Client: The target is a DUF4258 domain-containing protein.

Target sequence: MKLLFSRHALEKMRERKISVEEVKKTISSGETIKEYRHDKPFPSRLVLGFPEGRPLHVVLAEDPEGVKYIITVYEPDPSLWEDGFRRRKKT

Starting minibinder: QLLSKKEFKIDLKELKSGVIVDKLKASDKDFEKIAKKFKKDFKDGELFLFTVLDLIANAGAKSIRLDKKTGLPVFEMKDGDEIYVRLKDD

Modelled complex:
């Protein structure tokens, strides 16, 4: 597959010790839990995975040529997420 | 190890002598062009180049080039995936 990492995503991955392989596993085997159909320049989605036994959220967009743009990556905070990291808690 | 961006300088020979660079196939000219583009295109380019090499090259990259269509660095991975790196945030 073709992946495009933003500088922001790569810097977050280094800070949080998230590997490229964890991102690949999440986008290939994860569950799409939200879609942002009006995002520009392309629609984006939030994917949940557990690549190394920890939860990972990946926000990505895909262009018409199939390039996956990795917008951001983070480990969801369990104090902010419920339903197995699928739904943001009301605060 | 993280210094201010003005104090963080990378010699291209040091990059090529590192374990990560020894496994990455690129011509000396291509690698120099890629390194200069990181340094030219934004302030902390040398630190960001280290970040990219650590995350992507060590994750199984076999070669790197500048993609003619996008002008972006592209890593060809051993598994056949291609990883593009955006040098500037939008």
């Amino acid at each position: 597959m073709k992946l495009l990492f933003s500088r922001h995503a790569l810097e977050k991955m280094r800070e949080r010790k998230i590997s490229v392989e964890e991102v690949k596993k999440t986008i290939s085997s994860g569950e799409t839990i939200k879609e942002y159909r009006h995002d520009k320049p392309f629609p984006s989605r939030l994917v949940l995975g557990f690549p190394e036994g920890r939860p990972l959220h990946v926000v990505l967009a895909e262009d018409p040529e199939g390039v996956k743009y990795i917008i951001t990556v983070y480990e969801p905070d369990p104090s902010l997420w419920e339903d197995g990291f699928r739904r943001r808690k009301k605060t | 190890q993280l210094l201010s961006k003005k104090e963080f300088k990378i010699d291209l020979k040091e990059l090529k002598s590192g374990v990560i660079v020894d496994k990455l196939k690129a011509s000396d000219k291509d690698f120099e062009k890629i390194a200069k583009k990181f340094k030219k295109d934004f302030k902390d380019g040398e630190l960001f180049l280290f970040t990219v090499l650590d995350l992507i090259a060590n994750a199984g990259a076999k070669s790197i080039r500048l993609d003619k269509k996008t002008g972006l660095p592209v890593f060809e991975m051993k598994d056949g995936d291609e990883i593009y790196v955006r040098l500037k945030d939008d």

Consultant: All the structures and binding outcomes here are computed predictions, not laboratory measurements.

Client: What does D44T+A59F do to the starting binder?

Consultant: Predicted affinity is essentially unchanged, so the starting sequence remains the working design. The binder's Thr44, in a loop, gains a hydrogen bond to target Arg7, while Phe59 in its third helix finds no stable partner. Nearby contacts trade places: binder Glu46 and Leu47 engage the target as Phe42 and Phe48 let go, and these changes may cancel out.

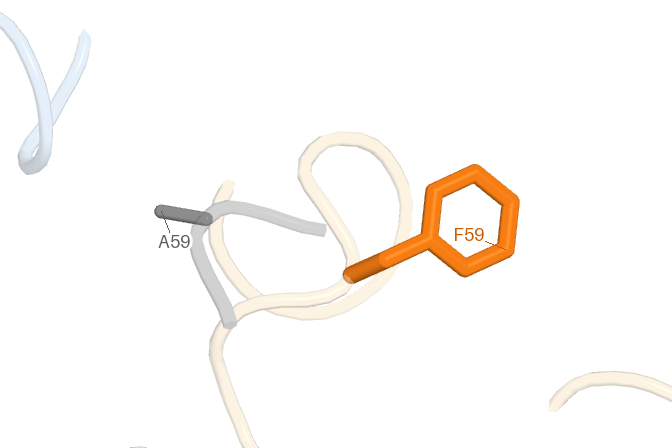
A59F, with the old binder laid onto the new pose, the old side chain gray and the new one orange; target residues, blue in close-ups, are too distant to appear here. Only one of the repeated predictions is pictured each time, with dashes for its possible hydrogen bonds; some don't hold up in repeat predictions, and the text doesn't count them.

Client: What about I83S+V85W?

Consultant: That is expected to reduce affinity sharply. In the binder's third strand, Ile83 rests against target Leu3 and Phe5, and Val85 against target Leu10. The mutant has no reliably placed complex. Serine removes hydrophobic surface and tryptophan adds considerable bulk, so either could spoil the fit.

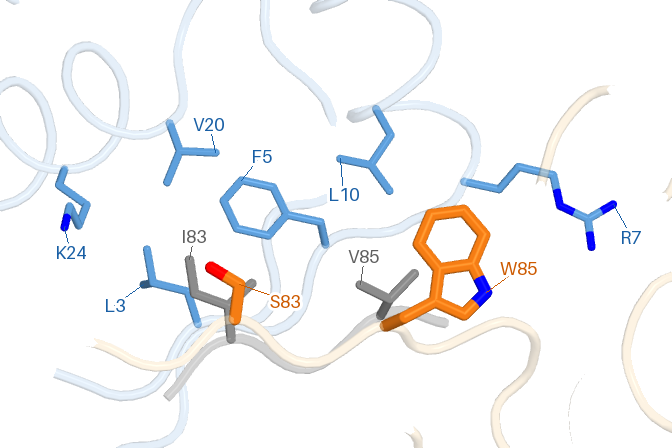
I83S+V85W, with target Leu3, Phe5, Arg7, Leu10, Val20 and Lys24.

Client: How does I56P+D79N fare?

Consultant: Affinity is expected to fall. Neutralizing the binder's loop residue Asp79 removes its salt bridge to target Lys24. Binder Ile56 only grazes target Leu10 and Val20, but proline loses even that and, lacking a backbone NH, may disturb the third helix.

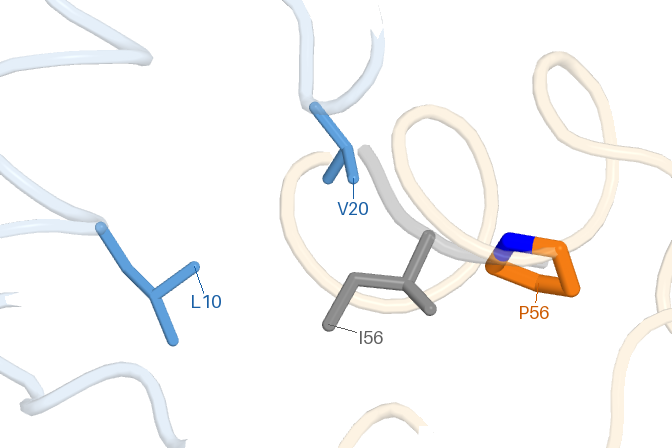
I56P, with target Leu10 and Val20.

Client: And L2K+L55H?

Consultant: This design is also expected to reduce affinity. Binder position 2 has no lasting contact either way. In the third helix, His55 gives up leucine's packing against target Leu10, lying instead against Met13 and Arg14 and hydrogen bonding to the Arg14 backbone. Other contacts appear too, so the contacts alone don't explain the decline.

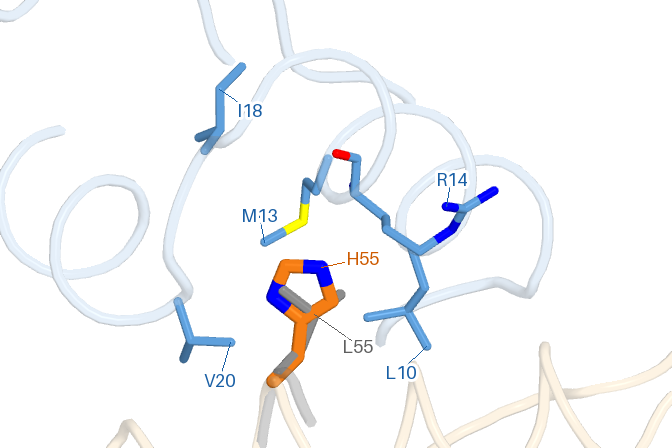
L55H, with target Leu10, Met13, Arg14, Ile18 and Val20.

Client: What happens with D81M+R86Y?

Consultant: The prediction is weaker binding. In the binder's third strand, Met81 lies against target Met1, Leu3 and Lys24, but cannot reproduce aspartate's salt bridge to Lys24 or its hydrogen bond to the Met1 backbone. Binder Tyr86 keeps arginine's contacts with target Leu4 and Phe5. Binder Glu82 also loses its salt bridge to target Lys2, so lost polar contacts may outweigh the added packing.

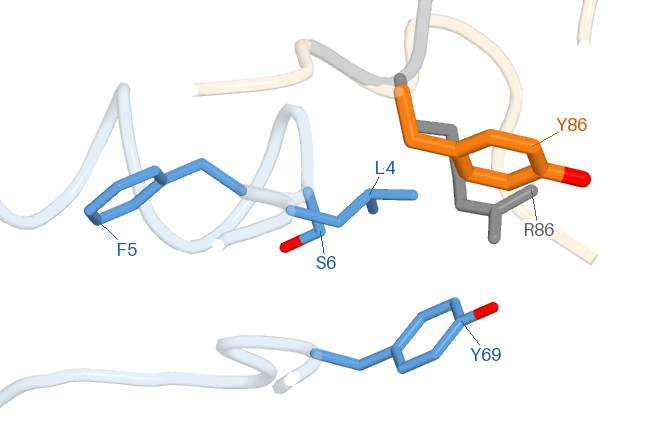
R86Y, with target Leu4, Phe5, Ser6 and Tyr69.

Client: What is the outlook for V52N+E82Y?

Consultant: A large loss of affinity is expected, with no dependable binding arrangement. Binder Val52 only brushes target Leu10, so asparagine might do its harm by unsettling the binder's own helix packing. Tyrosine at 82 removes the charge that pairs with target Lys2, but the two effects can't be separated.

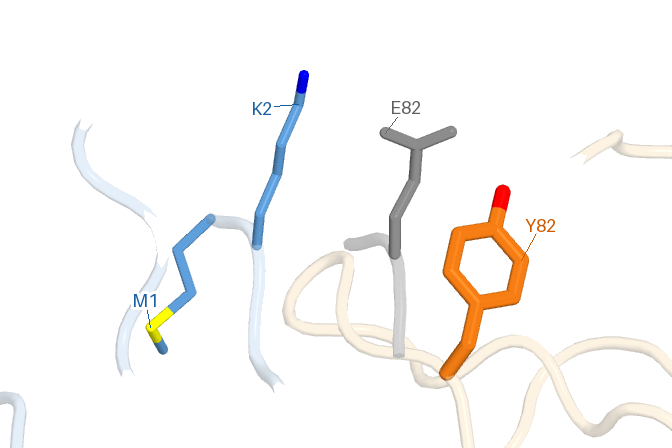
E82Y, laid onto the earlier design's pose, with target Met1 and Lys2.

Client: How about K37L+E82F?

Consultant: This pair is expected to enhance affinity, and it becomes the working design. Binder Phe82 loses glutamate's packing and salt bridge with target Lys2 but keeps the backbone hydrogen bonds to Met1 and Leu3, which suggests that the strand pairing matters more than the charge. Elsewhere, binder Leu72 now meets target Leu4, and Leu87 makes a backbone hydrogen bond to target Arg7. Position 37, in the binder's second helix, stays off the interface, so any contribution from it is probably indirect.

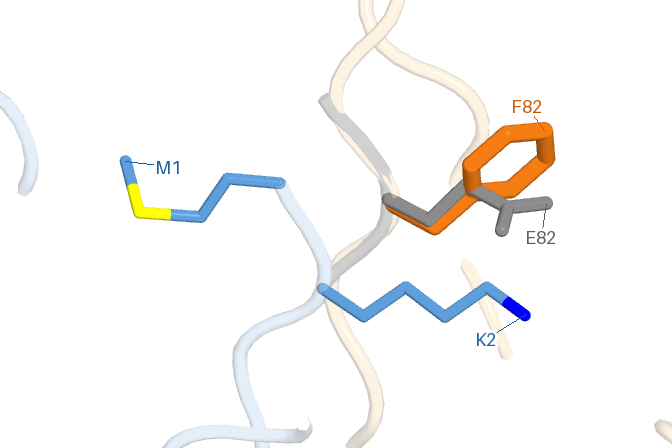
E82F, with target Met1 and Lys2.

Client: What does D41Y+L55N do on that background?

Consultant: Predicted affinity rises, and both mutations join the working design. Binder Asn55 exchanges leucine's contact with target Leu10 for hydrogen bonds to the backbone of Ile18 and Val20, plus packing against Ser19. A short amide can both donate and accept hydrogen bonds, which plausibly suits this stretch of backbone. Tyr41, in the binder's second helix, gains a backbone hydrogen bond to target Arg7. Binder Asp44 also forms a salt bridge with target Arg14, although Asp89 loses its hydrogen bonds to the target backbone.

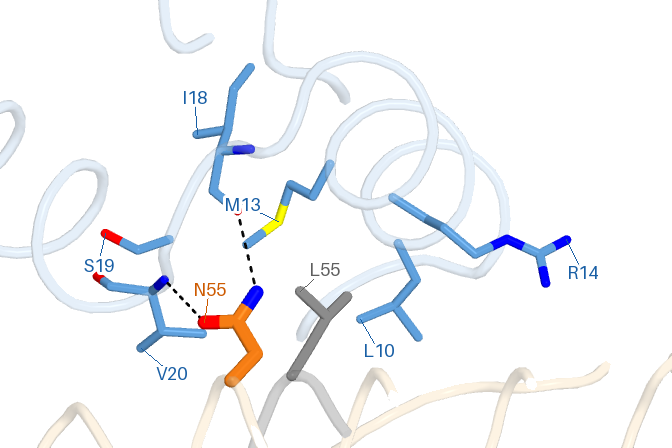
L55N, with target Leu10, Met13, Arg14, Ile18, Ser19 and Val20.

Client: And L72E+F82E?

Consultant: Those mutations are expected to reduce affinity. Binder Glu82 recovers the salt bridge to target Lys2, but Glu72, in the second strand, hardly reaches target Leu4, and binder Leu87 loses its bond to Arg7. A carboxylate is probably a poor neighbor for the hydrophobic Leu4, and the restored charge pair doesn't rescue the design.

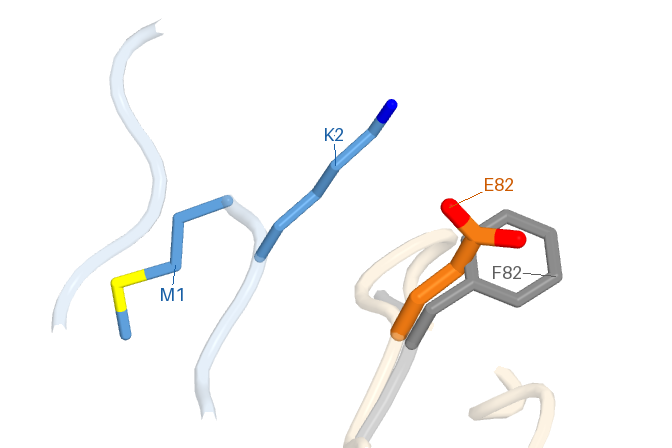
F82E, with target Met1 and Lys2.

Client: What comes of D81Y+L87E?

Consultant: Expected affinity drops steeply. Binder Tyr81, like methionine earlier, offers only packing in place of aspartate's polar bonds to target Met1 and Lys24. In the loop after the strand, Glu87 swaps a backbone hydrogen bond to target Arg7 for a salt bridge. The binder shifts, and its Tyr41 and Phe42 lose their hold on Arg7, so the new charge pair seems a poor trade.

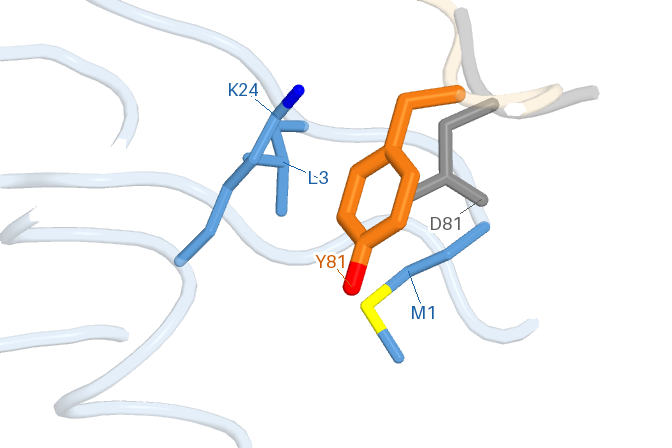
D81Y, with target Met1, Leu3 and Lys24.

Client: What about L87R+D89G?

Consultant: Binding is predicted to be much weaker. Binder Leu87 and Asp89 both contact target Arg7 in the working design, and neither replacement holds on to the target. Adding a positive charge while removing a negative one beside an arginine is probably unfavorable, and glycine may loosen the loop.

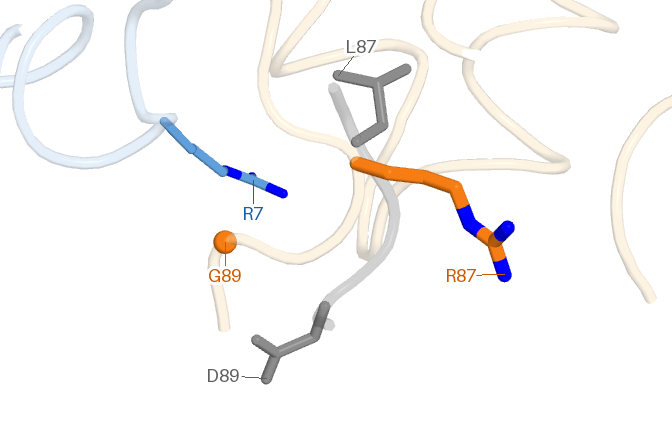
L87R+D89G, with the old binder laid onto the new pose and target Arg7 drawn.

Client: How does N55L+D81E compare with the working design?

Consultant: It is expected to reduce affinity. Binder Leu55 returns to target Leu10, abandoning the hydrogen bonds to Ile18 and Val20, and the same helix loses packing against target Val20 and Glu21. Binder Glu81 keeps the salt bridge to target Lys24 but not the bond to the Met1 backbone. That fits a preference for short polar side chains at both positions, though neither is tested alone.

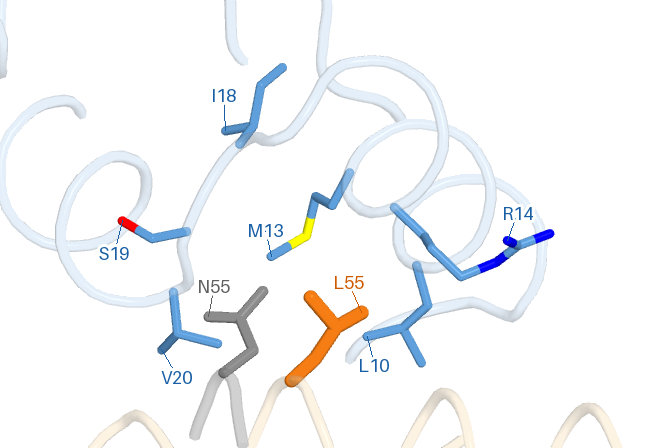
N55L, with target Leu10, Met13, Arg14, Ile18, Ser19 and Val20.

Client: And V85L+L87R?

Consultant: A marked reduction in affinity is expected. Although larger than valine, binder Leu85 only skims target Leu10 and its neighbors, perhaps because a beta-branched residue fits this strand better. Binder Arg87 again finds no partner, and positions 86 and 87 both lose their backbone hydrogen bonds to target Arg7.

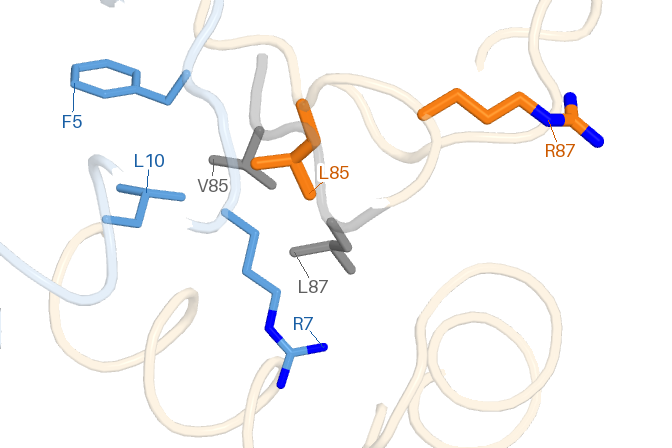
V85L+L87R, with target Phe5, Arg7 and Leu10.

Client: What does D81A+Y84Q give?

Consultant: It is expected to reduce affinity greatly, and the binder can't be positioned with any certainty. Alanine cannot make binder Asp81's polar bonds to target Met1 and Lys24. Glutamine lacks the ring that binder Tyr84 lays against target Lys2 and Leu4. Together they plausibly undermine the strand pairing.

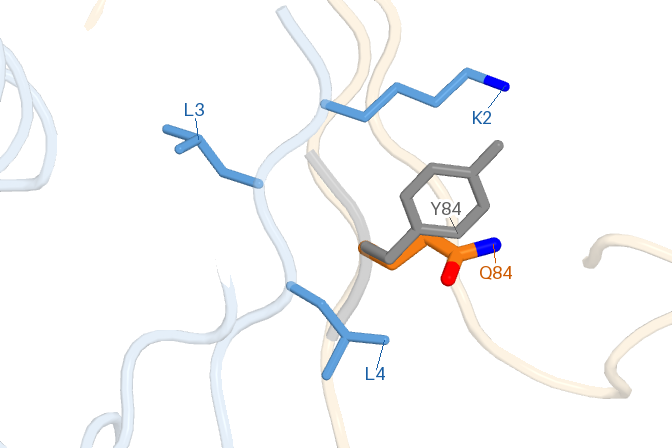
Y84Q, laid onto the earlier design's pose, with target Lys2, Leu3 and Leu4.

Client: What about Y41D+D79N?

Consultant: Lower affinity is predicted. Binder Asp41 retains the backbone hydrogen bond to target Arg7, so that bond doesn't require tyrosine. Asn79 again forfeits the salt bridge to target Lys24, and binder Ile56, Tyr84 and Leu87 lose contacts too. Both designs carrying D79N decline, which suggests that the charge is useful without proving it.

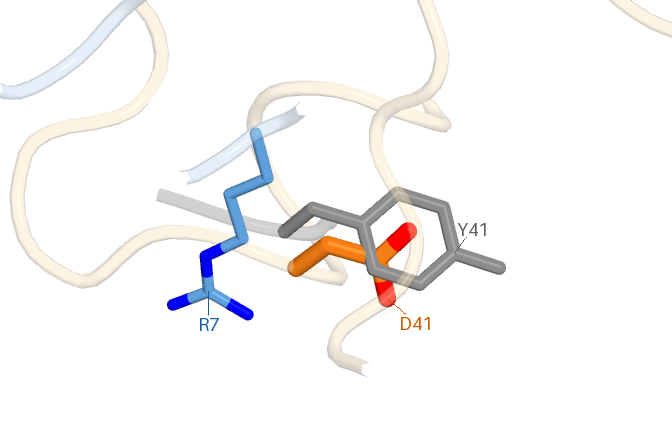
Y41D, with target Arg7.

Client: How does A59K+Y84F turn out?

Consultant: Predicted affinity falls a long way. Binder Phe84 preserves tyrosine's packing and backbone bonds, while Lys59 stays against target Glu21 but loses alanine's contact with Val20. The binder shifts, separating its Leu72 from target Leu4 and breaking the bond from Leu87 to target Arg7. Lysine's bulk or the missing hydroxyl could be responsible; the local contacts don't explain so large a loss.

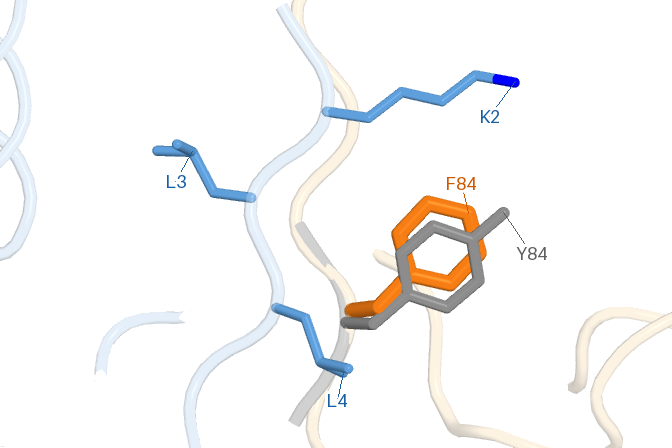
Y84F, with target Lys2, Leu3 and Leu4.

Client: And A59F+R86K?

Consultant: This too is expected to reduce affinity severely. Binder Lys86 keeps arginine's contacts with target Leu4, Phe5 and Arg7, though neighboring Leu87 loses its hydrogen bond. Binder Phe59 touches target Ser19 and Glu21 but leaves Val20. A59F is tolerated in the first design, so either bulk matters more now that Ala59 sits against the target, or lysine carries a cost the contacts don't reveal.

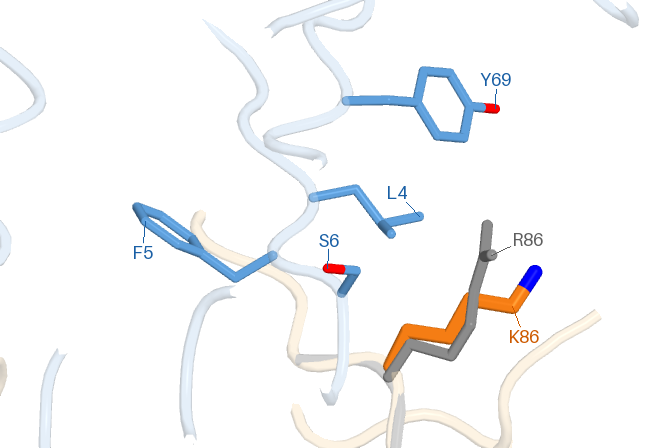
R86K, with target Leu4, Phe5, Ser6 and Tyr69.

Client: What happens with F42T+G71E?

Consultant: The pair is expected to enhance affinity and is carried into the working design. In a binder loop, Thr42 stays against target Arg7 but loses phenylalanine's contact with Glu11. Position 71, in the second strand, has no stable target contact before or after, and binder Leu72 comes away from target Leu4. The contacts don't account for the gain; an effect on the binder's own fold is one possibility.

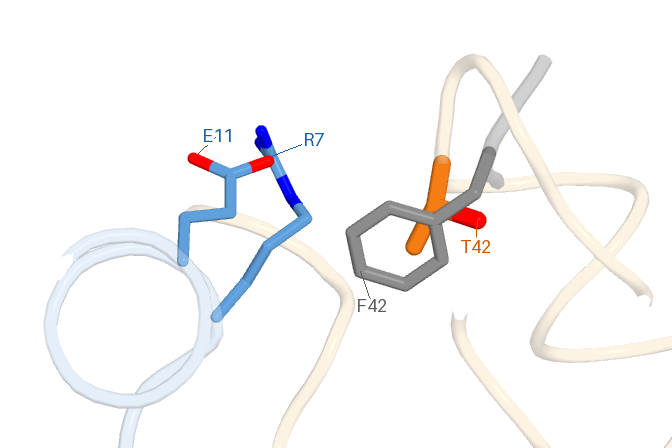
F42T, with target Arg7 and Glu11.

Client: Which design is best overall?

Consultant: That one, which carries K37L+D41Y+F42T+L55N+G71E+E82F. It is expected to bind far more strongly than the starting design, and its interface is predicted with confidence.

Final sequence: QLLSKKEFKIDLKELKSGVIVDKLKASDKDFEKIAKLFKKYTKDGELFLFTVLDNIANAGAKSIRLDKKTELPVFEMKDGDFIYVRLKDD

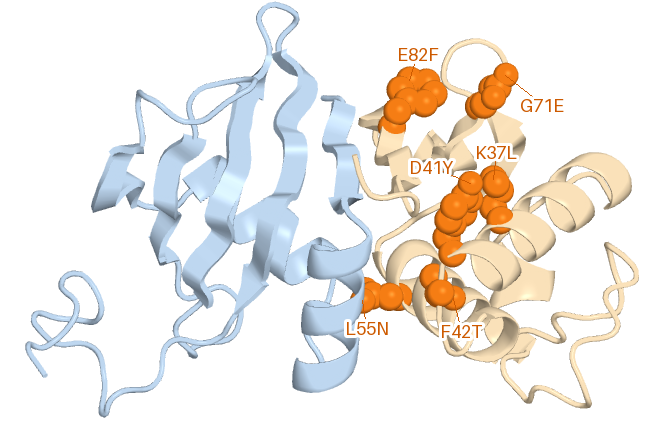
The whole final complex, with the target pale blue, the binder pale orange and the side chains that differ from the start as orange spheres.

Client: So what does this target want from a binder?

Consultant: The predictions favor a binder strand, residues 82 to 86, that pairs backbone to backbone with the target from Met1 to Arg7. Along it, beta-branched Ile83 and Val85 cover target Leu3, Phe5 and Leu10, while Tyr84 and Arg86 lie against target Leu4. Position 82 can do without a charge, but Asp79 and Asp81 appear valuable opposite target Lys24, with Asp81 also bonding to the Met1 backbone.

On the binder's third helix, they favor Asn55 for the target backbone at Ile18 and Val20, hydrophobic Phe48 and Ile56 for packing, and a small Ala59 against target Val20 and Glu21. Binder Asp44 and Asp89 supply negative charges for target Arg14 and Arg7 respectively, and binder positions 41, 42 and 87 also hold Arg7.

The predictions disfavor designs that neutralize the acids facing target Lys24, put a charge at binder position 87, alter the hydrophobic pair at 83 and 85, place proline in the third helix, or enlarge position 59 once it rests on the target. Because every mutation comes paired with another, each of these single-position preferences remains an inference.